Side-chain mutations in a helical minibinder against a Microvirgula HPt domain

A protein surface that mixes oily and charged side chains asks two things of a binder: to cover the nonpolar parts without crowding them, and to leave the polar groups with either a partner or access to water. That was the problem at this largely helical site on an HPt domain-containing protein from Microvirgula, faced here by a minibinder of 72 residues. All the structures and binding effects described below were predicted by computation, and none was measured.

Target sequence: MPGMKDLLFSPVLPLSRAAIPVLFLQVFEQTMRDDMRSLQTAIRLGSRLAILHHAHRMKGVLAIVESAPGVRLCTAIERLAEERRHPARMAALADALECCLFSTWEGRE

Starting binder sequence: MSAELRRRFEMLKQFAEELKEVAKKRKLTRRQIALLKVIRYHLKTHFPTDDPAVRRELDEVDRWIREELRKQ

Folding the sequences together gives this model.
């Protein structure tokens, strides 16, 4: 499953502006990582309204970039938060979302 | 606005300006359009401020990106 960099850095961007896509990607990654951290903190604290807020906000971005897996994961997290159940399952879904977005921990590429 | 948020705003604005320059030469691709929409979404959701001057800056950038998207 493609990470967020693959979605943004695909050949649809002009290569002659490589410095700009790199800088945008850095800002986008920083913002999405902040969102991810906030979501995971909200799940750990059991704050239903914060979980819904952060998952919905992330879902909006993912829908714009047409990440069906990301949208499905955010939707599943929202559903579980509304049911006030399964904190361990929400945490696992958030971890899957993080992997989907960032392909983290391996020094990608 | 914090210094970090100011930096992020200026970088997003510059990237949107680069996409606007591309649009002068040819129609944007679907993914380029999506990137403009992501920038707009982030400007609305990730730059909280109670400073009216900063709010006006953010709204102005959002406005011209919206206009560019309408042309596409």
């Amino acid at each position: 499953m493609p990470g967020m960099k693959d979605l943004l850095f695909s050949p649809v961007l002009p290569l002659s502006r490589a410095a700009i896509p790199v800088l945008f990607l850095q800002v986008f990654e920083q913002t999405m990582r902040d969102d991810m951290r906030s979501l995971q903190t909200a799940i750990r604290l059991g704050s239903r309204l914060a979980i819904l807020h952060h998952a919905h906000r992330m879902k909006g971005v993912l829908a714009i970039v047409e990440s069906a897996p990301g949208v499905r994961l955010c939707t599943a997290i929202e559903r579980l938060a509304e049911e006030r159940r399964h904190p361990a399952r929400m945490a696992a879904l958030a971890d899957a979302l993080e992997c989907c977005l960032f392909s983290t921990w391996e020094g990608r590429e | 606005m914090s210094a970090e948020l100011r930096r992020r705003f200026e970088m997003l604005k510059q990237f949107a300006e680069e996409l606007k320059e591309v649009a002068k030469k040819r129609k944007l691709t679907r993914r380029q359009i999506a990137l403009l929409k992501v920038i707009r979404y982030h400007l609305k959701t990730h730059f909280p401020t109670d400073d009216p001057a900063v709010r006006r800056e953010l709204d102005e950038v959002d406005r011209w990106i919206r206009e560019e998207l309408r042309k596409q």

The binder lay against the target with two helices. The first ran across target I20, L23, F24 and V27, with polar links to R17, Q30 and D34. The second covered target F24, F28, V61 and I64, and reached E66 at one end and R57 at the other. Each mutant was compared with its parent, the best design up to that point.

The first mutant changed H to F at position 42, in the second helix, and ranked far higher than the starting design. The histidine had rested against target F28 and T31. The phenylalanine kept those neighbours and also reached M32 and V61, so a nonpolar ring now sat in mostly nonpolar surroundings. The gain could have come from the added packing or from removing a histidine poorly suited to that spot, and this comparison could not separate the two. The mutant became the parent.

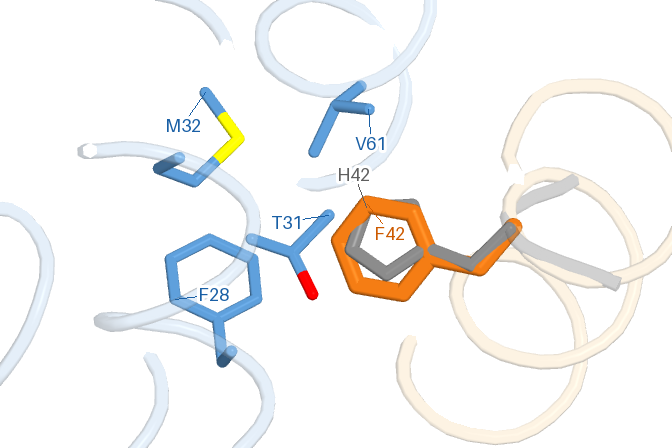
H to F at position 42, with the old side chain in gray, the new one in orange, and target F28, T31, M32 and V61 in blue. Each close-up shows one of several predicted models, with close polar atoms joined by dashes; a bond that most other predictions lack is treated as absent in the text.

Changing R to E at position 31 together with L to V at position 35, both in the second helix, was predicted to boost binding. Residue 31 moved from target V12 to L15, while residue 35 kept target F24 and exchanged L8 for I20. The binder as a whole shifted, bringing its V38 onto target F24 and taking its F15 off target I20. The shorter valine may have let the helix settle differently, but neither mutation was made alone. Both were carried forward.

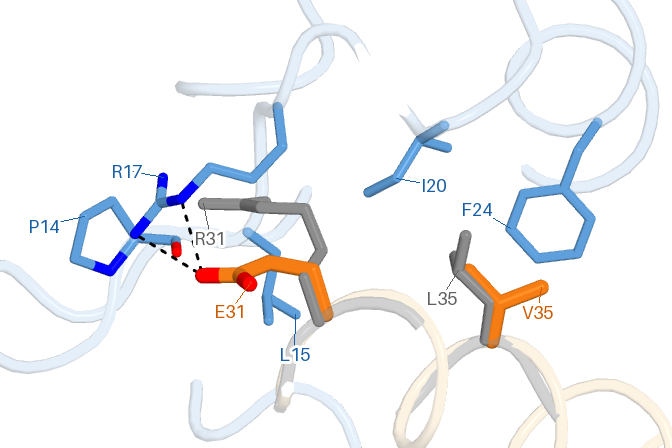
R to E at position 31 and L to V at position 35 near target L15, I20 and F24, with the old binder laid onto the new pose.

With F to W at position 15, in the first helix, the design ranked far lower. The phenylalanine had touched target P21, L23 and F24, whereas the tryptophan, despite its size, touched only P21 and F24. Its larger ring system was probably hard to accommodate so close to the beginning of the target helix. The parent was retained.

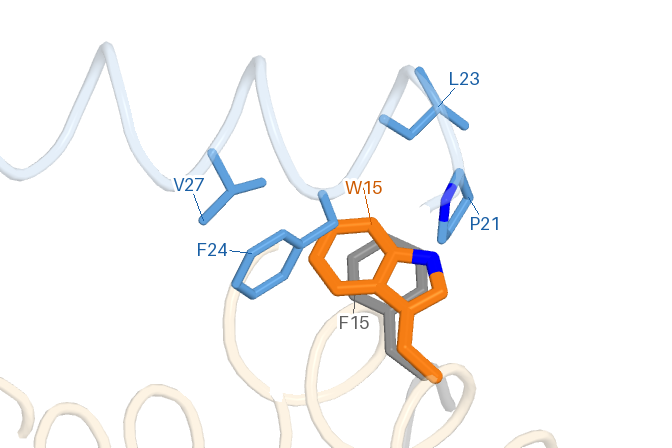
F to W at position 15, beside target P21, L23, F24 and V27.

The next mutant combined L to F at position 12 with Y to I at position 41, and was predicted to diminish binding. In the first helix, residue 12 met target F24 and V27 as before. In the second, the tyrosine had lain along target R57, G60, V61 and I64 and hydrogen-bonded to the R57 backbone, while isoleucine reached only V61 and I64. Binder V38 also lost target F24. A glycine leaves room on a helix surface for a flat ring, so losing that ring was a plausible cause, though added bulk at position 12 may have contributed. Neither mutation was kept.

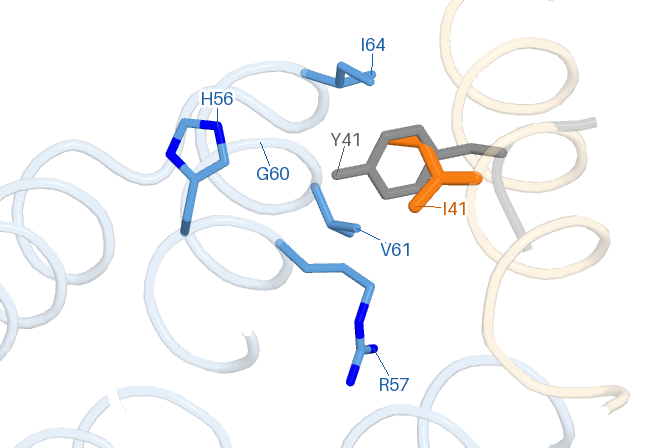
Y to I at position 41, with target H56, R57, G60, V61 and I64.

Changing F to A at position 15 gave a mutant that ranked higher. Alanine still touched target P21 and F24, though it no longer reached L23. Along the same helix, binder M11 gained target Q26, binder Q14 gained target L23, and binder E18 gained target P21, while binder L12 lost target F24. Taken with the tryptophan result, this suggested that a small residue here let the rest of the helix lie more snugly on the target. This mutant became the parent, carrying A15, E31, V35 and F42.

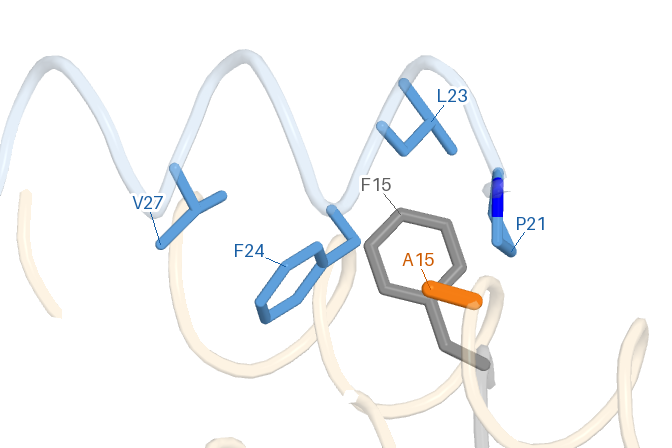
F to A at position 15, beside target P21, L23, F24 and V27.

A mutant with L to E at position 12 and F to L at position 42 ranked lower and was set aside. The glutamate still touched target V27, which placed a charge beside a nonpolar side chain. The leucine only grazed target F28, T31, M32 and V61, where the ring had packed, and binder M11 lost target L23. Either an awkwardly placed charge or looser packing could have accounted for the drop.

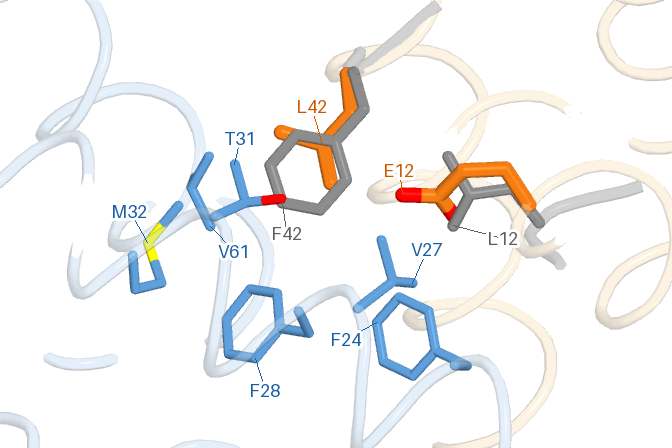
L to E at position 12 and F to L at position 42, with target F24, V27, F28, T31, M32 and V61.

V to I at position 38 left the ranking about where it was. Both side chains sat among target F24, F28, V61 and I64, at the centre of the hydrophobic patch. There seemed to be room for the extra carbon, but it reached no new partner, and the parent kept valine.

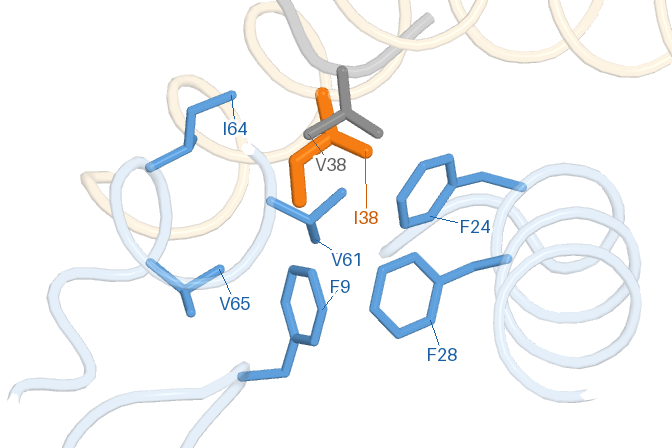
V to I at position 38, among target F24, F28, V61 and I64.

R to K at position 30, at the start of the second helix, had little effect on predicted binding. The arginine had formed a salt bridge with target E66, whereas the lysine found no lasting partner, and the hydrogen bond from binder R7 to target Q30 also disappeared. Such peripheral polar links may have been worth little because water competes for them. The parent stayed as it was.

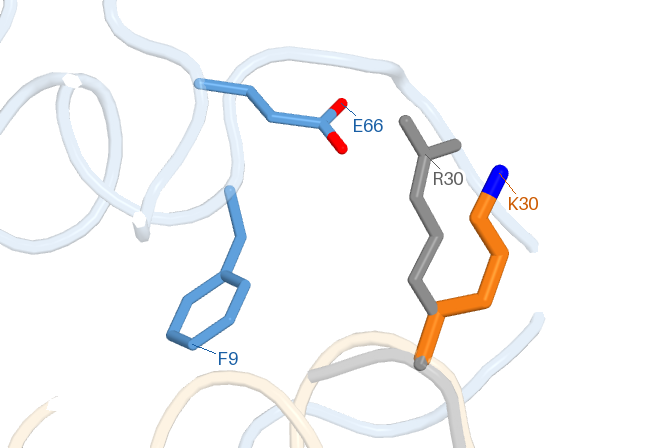
R to K at position 30, with target F9 and E66.

Pairing E to L at position 31 with W to E at position 64 produced a mutant that ranked level with the parent. The glutamate at 31 had leaned on target L13, and the leucine instead met P14, S16 and I20 in the same long loop. Binder position 64, in the third helix, had no sustained contact with the target in either form. Neither mutation was adopted.

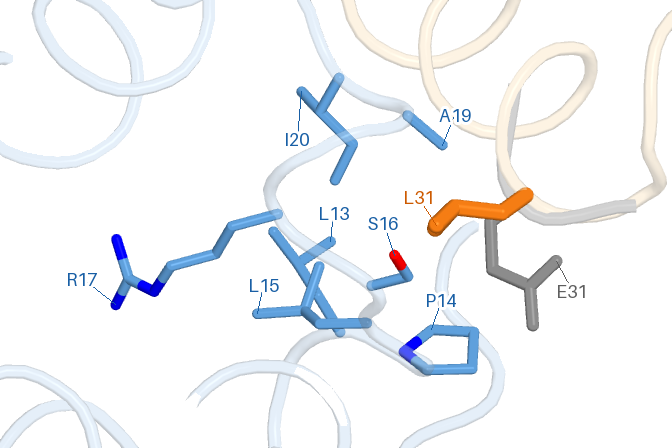
E to L at position 31, near target L13, P14, S16 and I20.

R to E at position 66 was predicted neither to boost nor to diminish binding, and was not kept. This third-helix residue stayed clear of the target before and after, which was consistent with even a charge reversal making little difference.

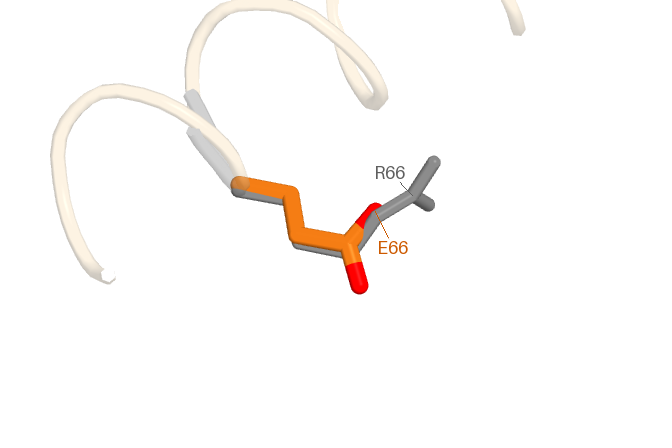
R to E at position 66, with no target residue close enough to be drawn.

With F to N at position 42, the design ranked about the same as the parent. The asparagine only brushed target T31, giving up the packing against F28, M32 and V61, and binder R8 lost its contact with target Q30. The contacts did not explain why this cost so little. The result did caution against crediting the earlier gain simply to aromatic packing, since removing histidine may have mattered as much. Phenylalanine remained in the parent.

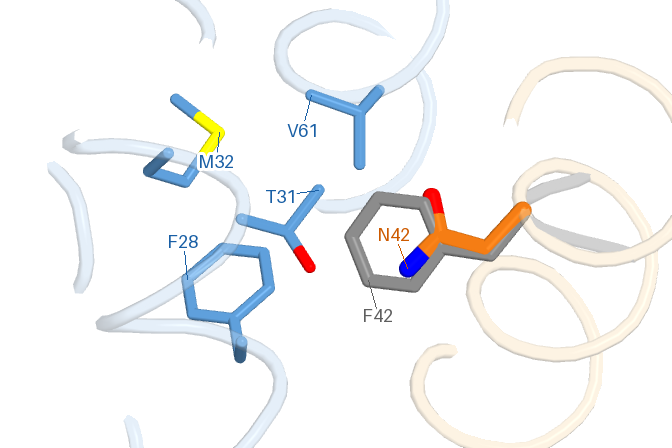
F to N at position 42, with target F28, T31, M32 and V61.

Changing L to V at position 12 left predicted binding essentially unchanged. Valine touched target V27 just as leucine had, so a smaller nonpolar side chain appeared sufficient for this contact. The parent kept leucine.

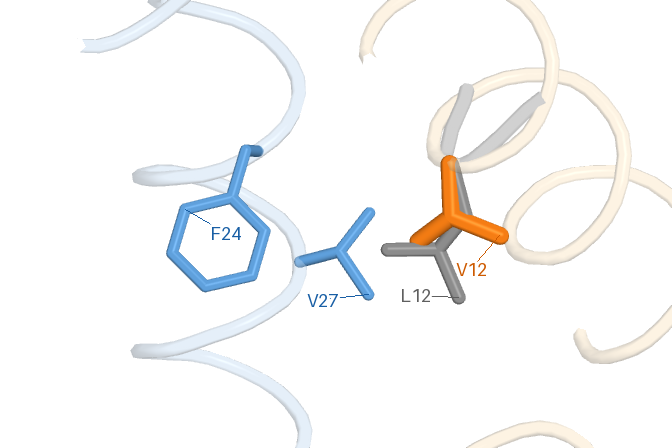
L to V at position 12, beside target F24 and V27.

E to A at position 31 also ranked alongside the parent and was not carried forward. Alanine gave up target L13 and made only glancing contact with S16 and I20. Evidently neither the charge nor the length of the glutamate was needed here.

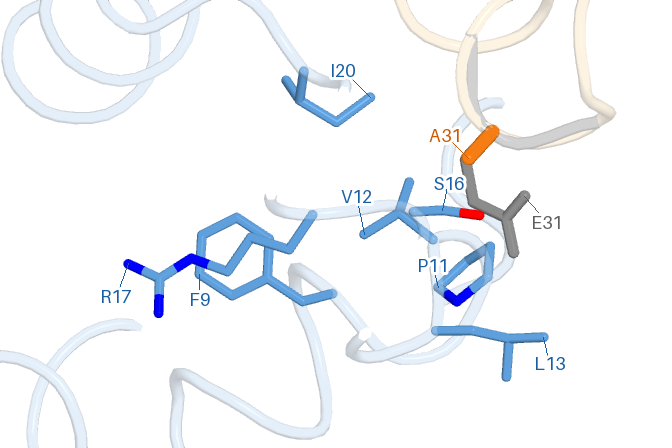
E to A at position 31, near target L13, S16, R17 and I20.

For E to F at position 31, the prediction was again unchanged. The ring met target M4 and L7 in place of L13, and binder A34 also picked up target M4. These nonpolar contacts brought no advantage, perhaps because the target's N-terminal stretch could adopt several arrangements. Glutamate stayed in the parent.

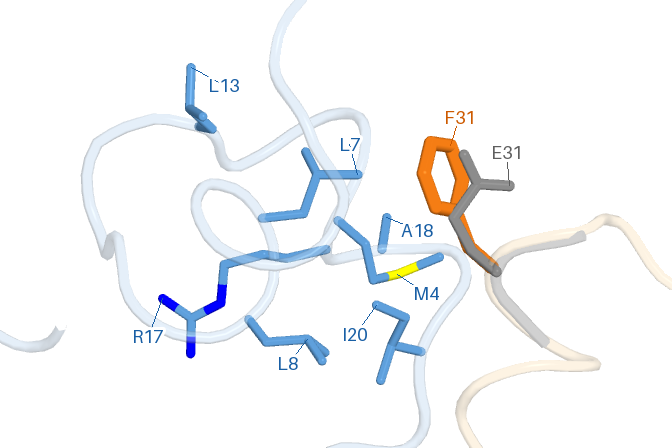
E to F at position 31, with target M4, L7, L8 and L13.

A mutant combining R to K at position 30 with E to R at position 31 ranked about equal to the parent and did not replace it. The salt bridge to target E66 was lost again, and the arginine at 31 left target L13 to skim S16 and I20. Restoring the starting residue at 31 without an evident penalty hinted that V35 had mattered more in the earlier pair, although the background was now different.

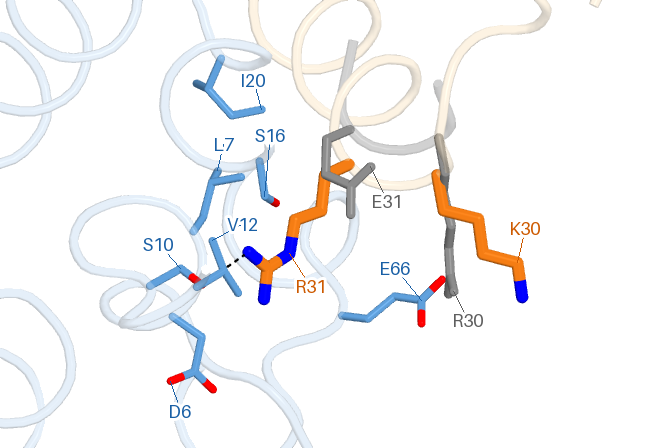
R to K at position 30 and E to R at position 31, with target S16, I20 and E66.

E to D at position 4, early in the first helix, made no appreciable difference to the ranking. The glutamate had only just reached target Q30, and the shorter aspartate held no consistent contact. Binder R8 gained a hydrogen bond to target T31 while binder R7 lost its bond to target Q30, changes that may have offset each other. The mutation was not retained.

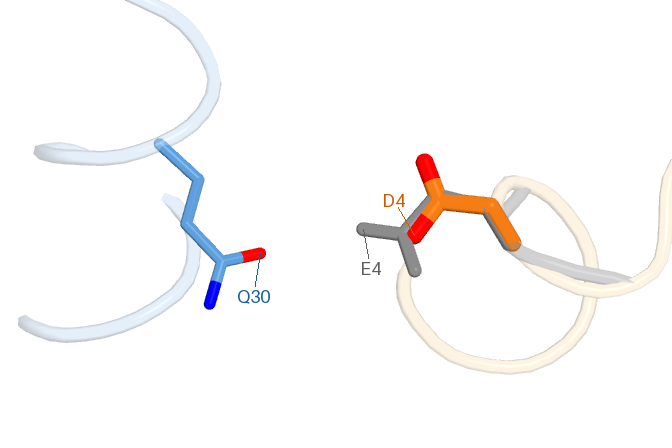
E to D at position 4, near target Q30.

When E to A at position 31 was combined with D to A at position 62, predicted binding held steady and the parent stood. This time alanine 31 touched target L15 in place of L13, while residue 62, in the third helix, remained off the interface. That the same alanine found different neighbours in different mutants suggested a loosely defined part of the site.

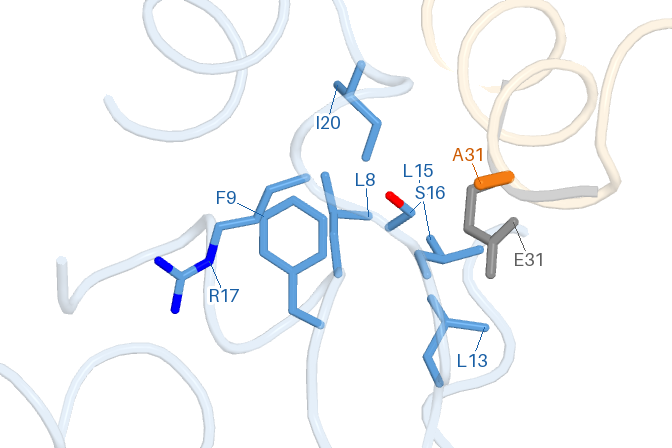
E to A at position 31, near target L13, L15, S16 and I20.

M to W at position 11 ranked on a par with the parent and was not taken up. Both side chains lay across target L23, Q26 and V27. Unlike position 15, one turn along the helix, this position accepted tryptophan, presumably because the extra bulk could extend toward solvent.

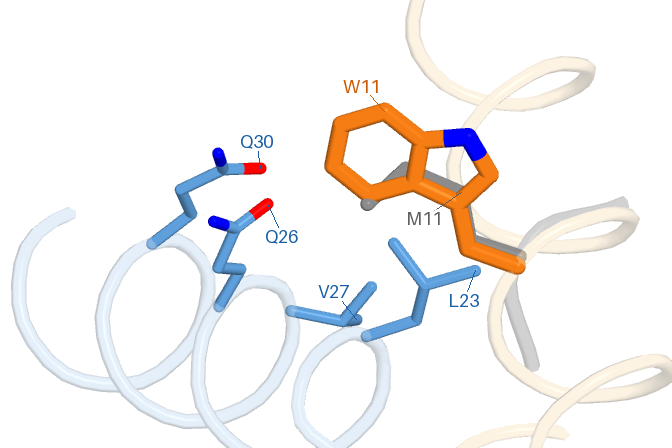
M to W at position 11, with target L23, Q26, V27 and Q30.

Y to F at position 41 was predicted to leave binding much as it was, and the parent kept tyrosine. Phenylalanine lost the hydrogen bond to the backbone of target R57 but preserved the packing along R57, G60, V61 and I64. The hydroxyl therefore appeared dispensable when the ring stayed in place.

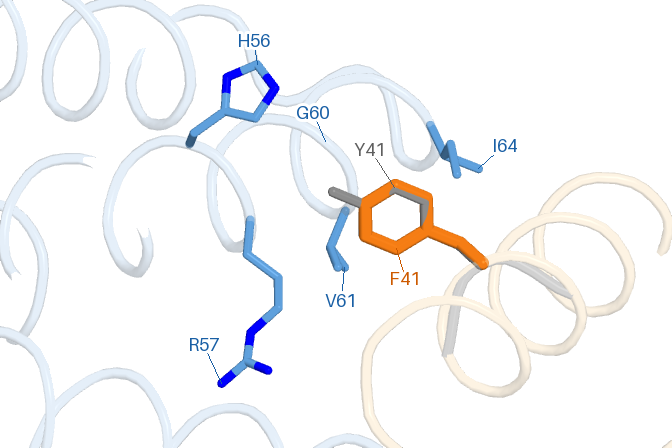
Y to F at position 41, with target H56, R57, G60, V61 and I64.

The best design overall carried F to A at position 15, R to E at position 31, L to V at position 35 and H to F at position 42. It ranked far higher than the starting design, and its interface was predicted with confidence.

Final binder sequence: MSAELRRRFEMLKQAAEELKEVAKKRKLTREQIAVLKVIRYFLKTHFPTDDPAVRRELDEVDRWIREELRKQ

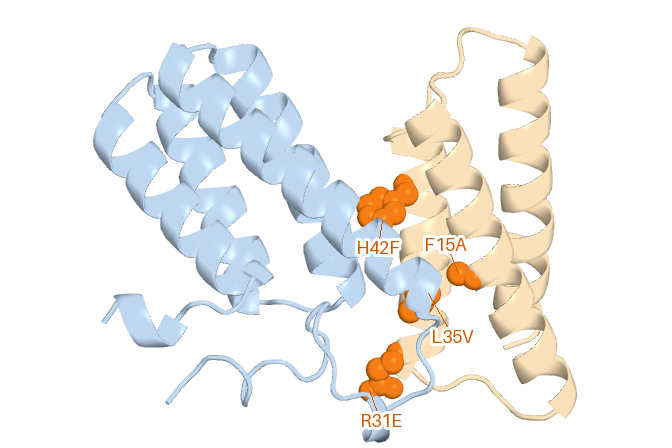
The whole final complex, with the target in pale blue, the binder in pale orange and the side chains that differ from the start as orange spheres.

Taken together, the predictions favored a nonpolar second-helix face, made of binder V35, V38, I39, Y41 and F42, laid over target I20, F24, F28, M32, V61 and I64. Position 38 accepted valine or isoleucine, and position 41 accepted tyrosine or phenylalanine. Position 42 did far better with phenylalanine than with histidine, although asparagine later served about as well. Valine at 35 was favored only as part of a pair. On the first helix, the predictions called for a small residue at 15, opposite target P21 and F24, and tolerated leucine or valine at 12 and methionine or tryptophan at 11.

Around that core, binder R8 paired with target D34, and binder T45 and H46 hydrogen-bonded to target R57, with H46 also reaching D35, though no mutation tested those links directly. Binder positions 4, 30 and 31 and the sampled third-helix positions were permissive. The clearest things to avoid, by these predictions, were bulk at 15 and histidine at 42. Phenylalanine at 12 with isoleucine at 41, and glutamate at 12 with leucine at 42, were also disfavored, but only as combinations.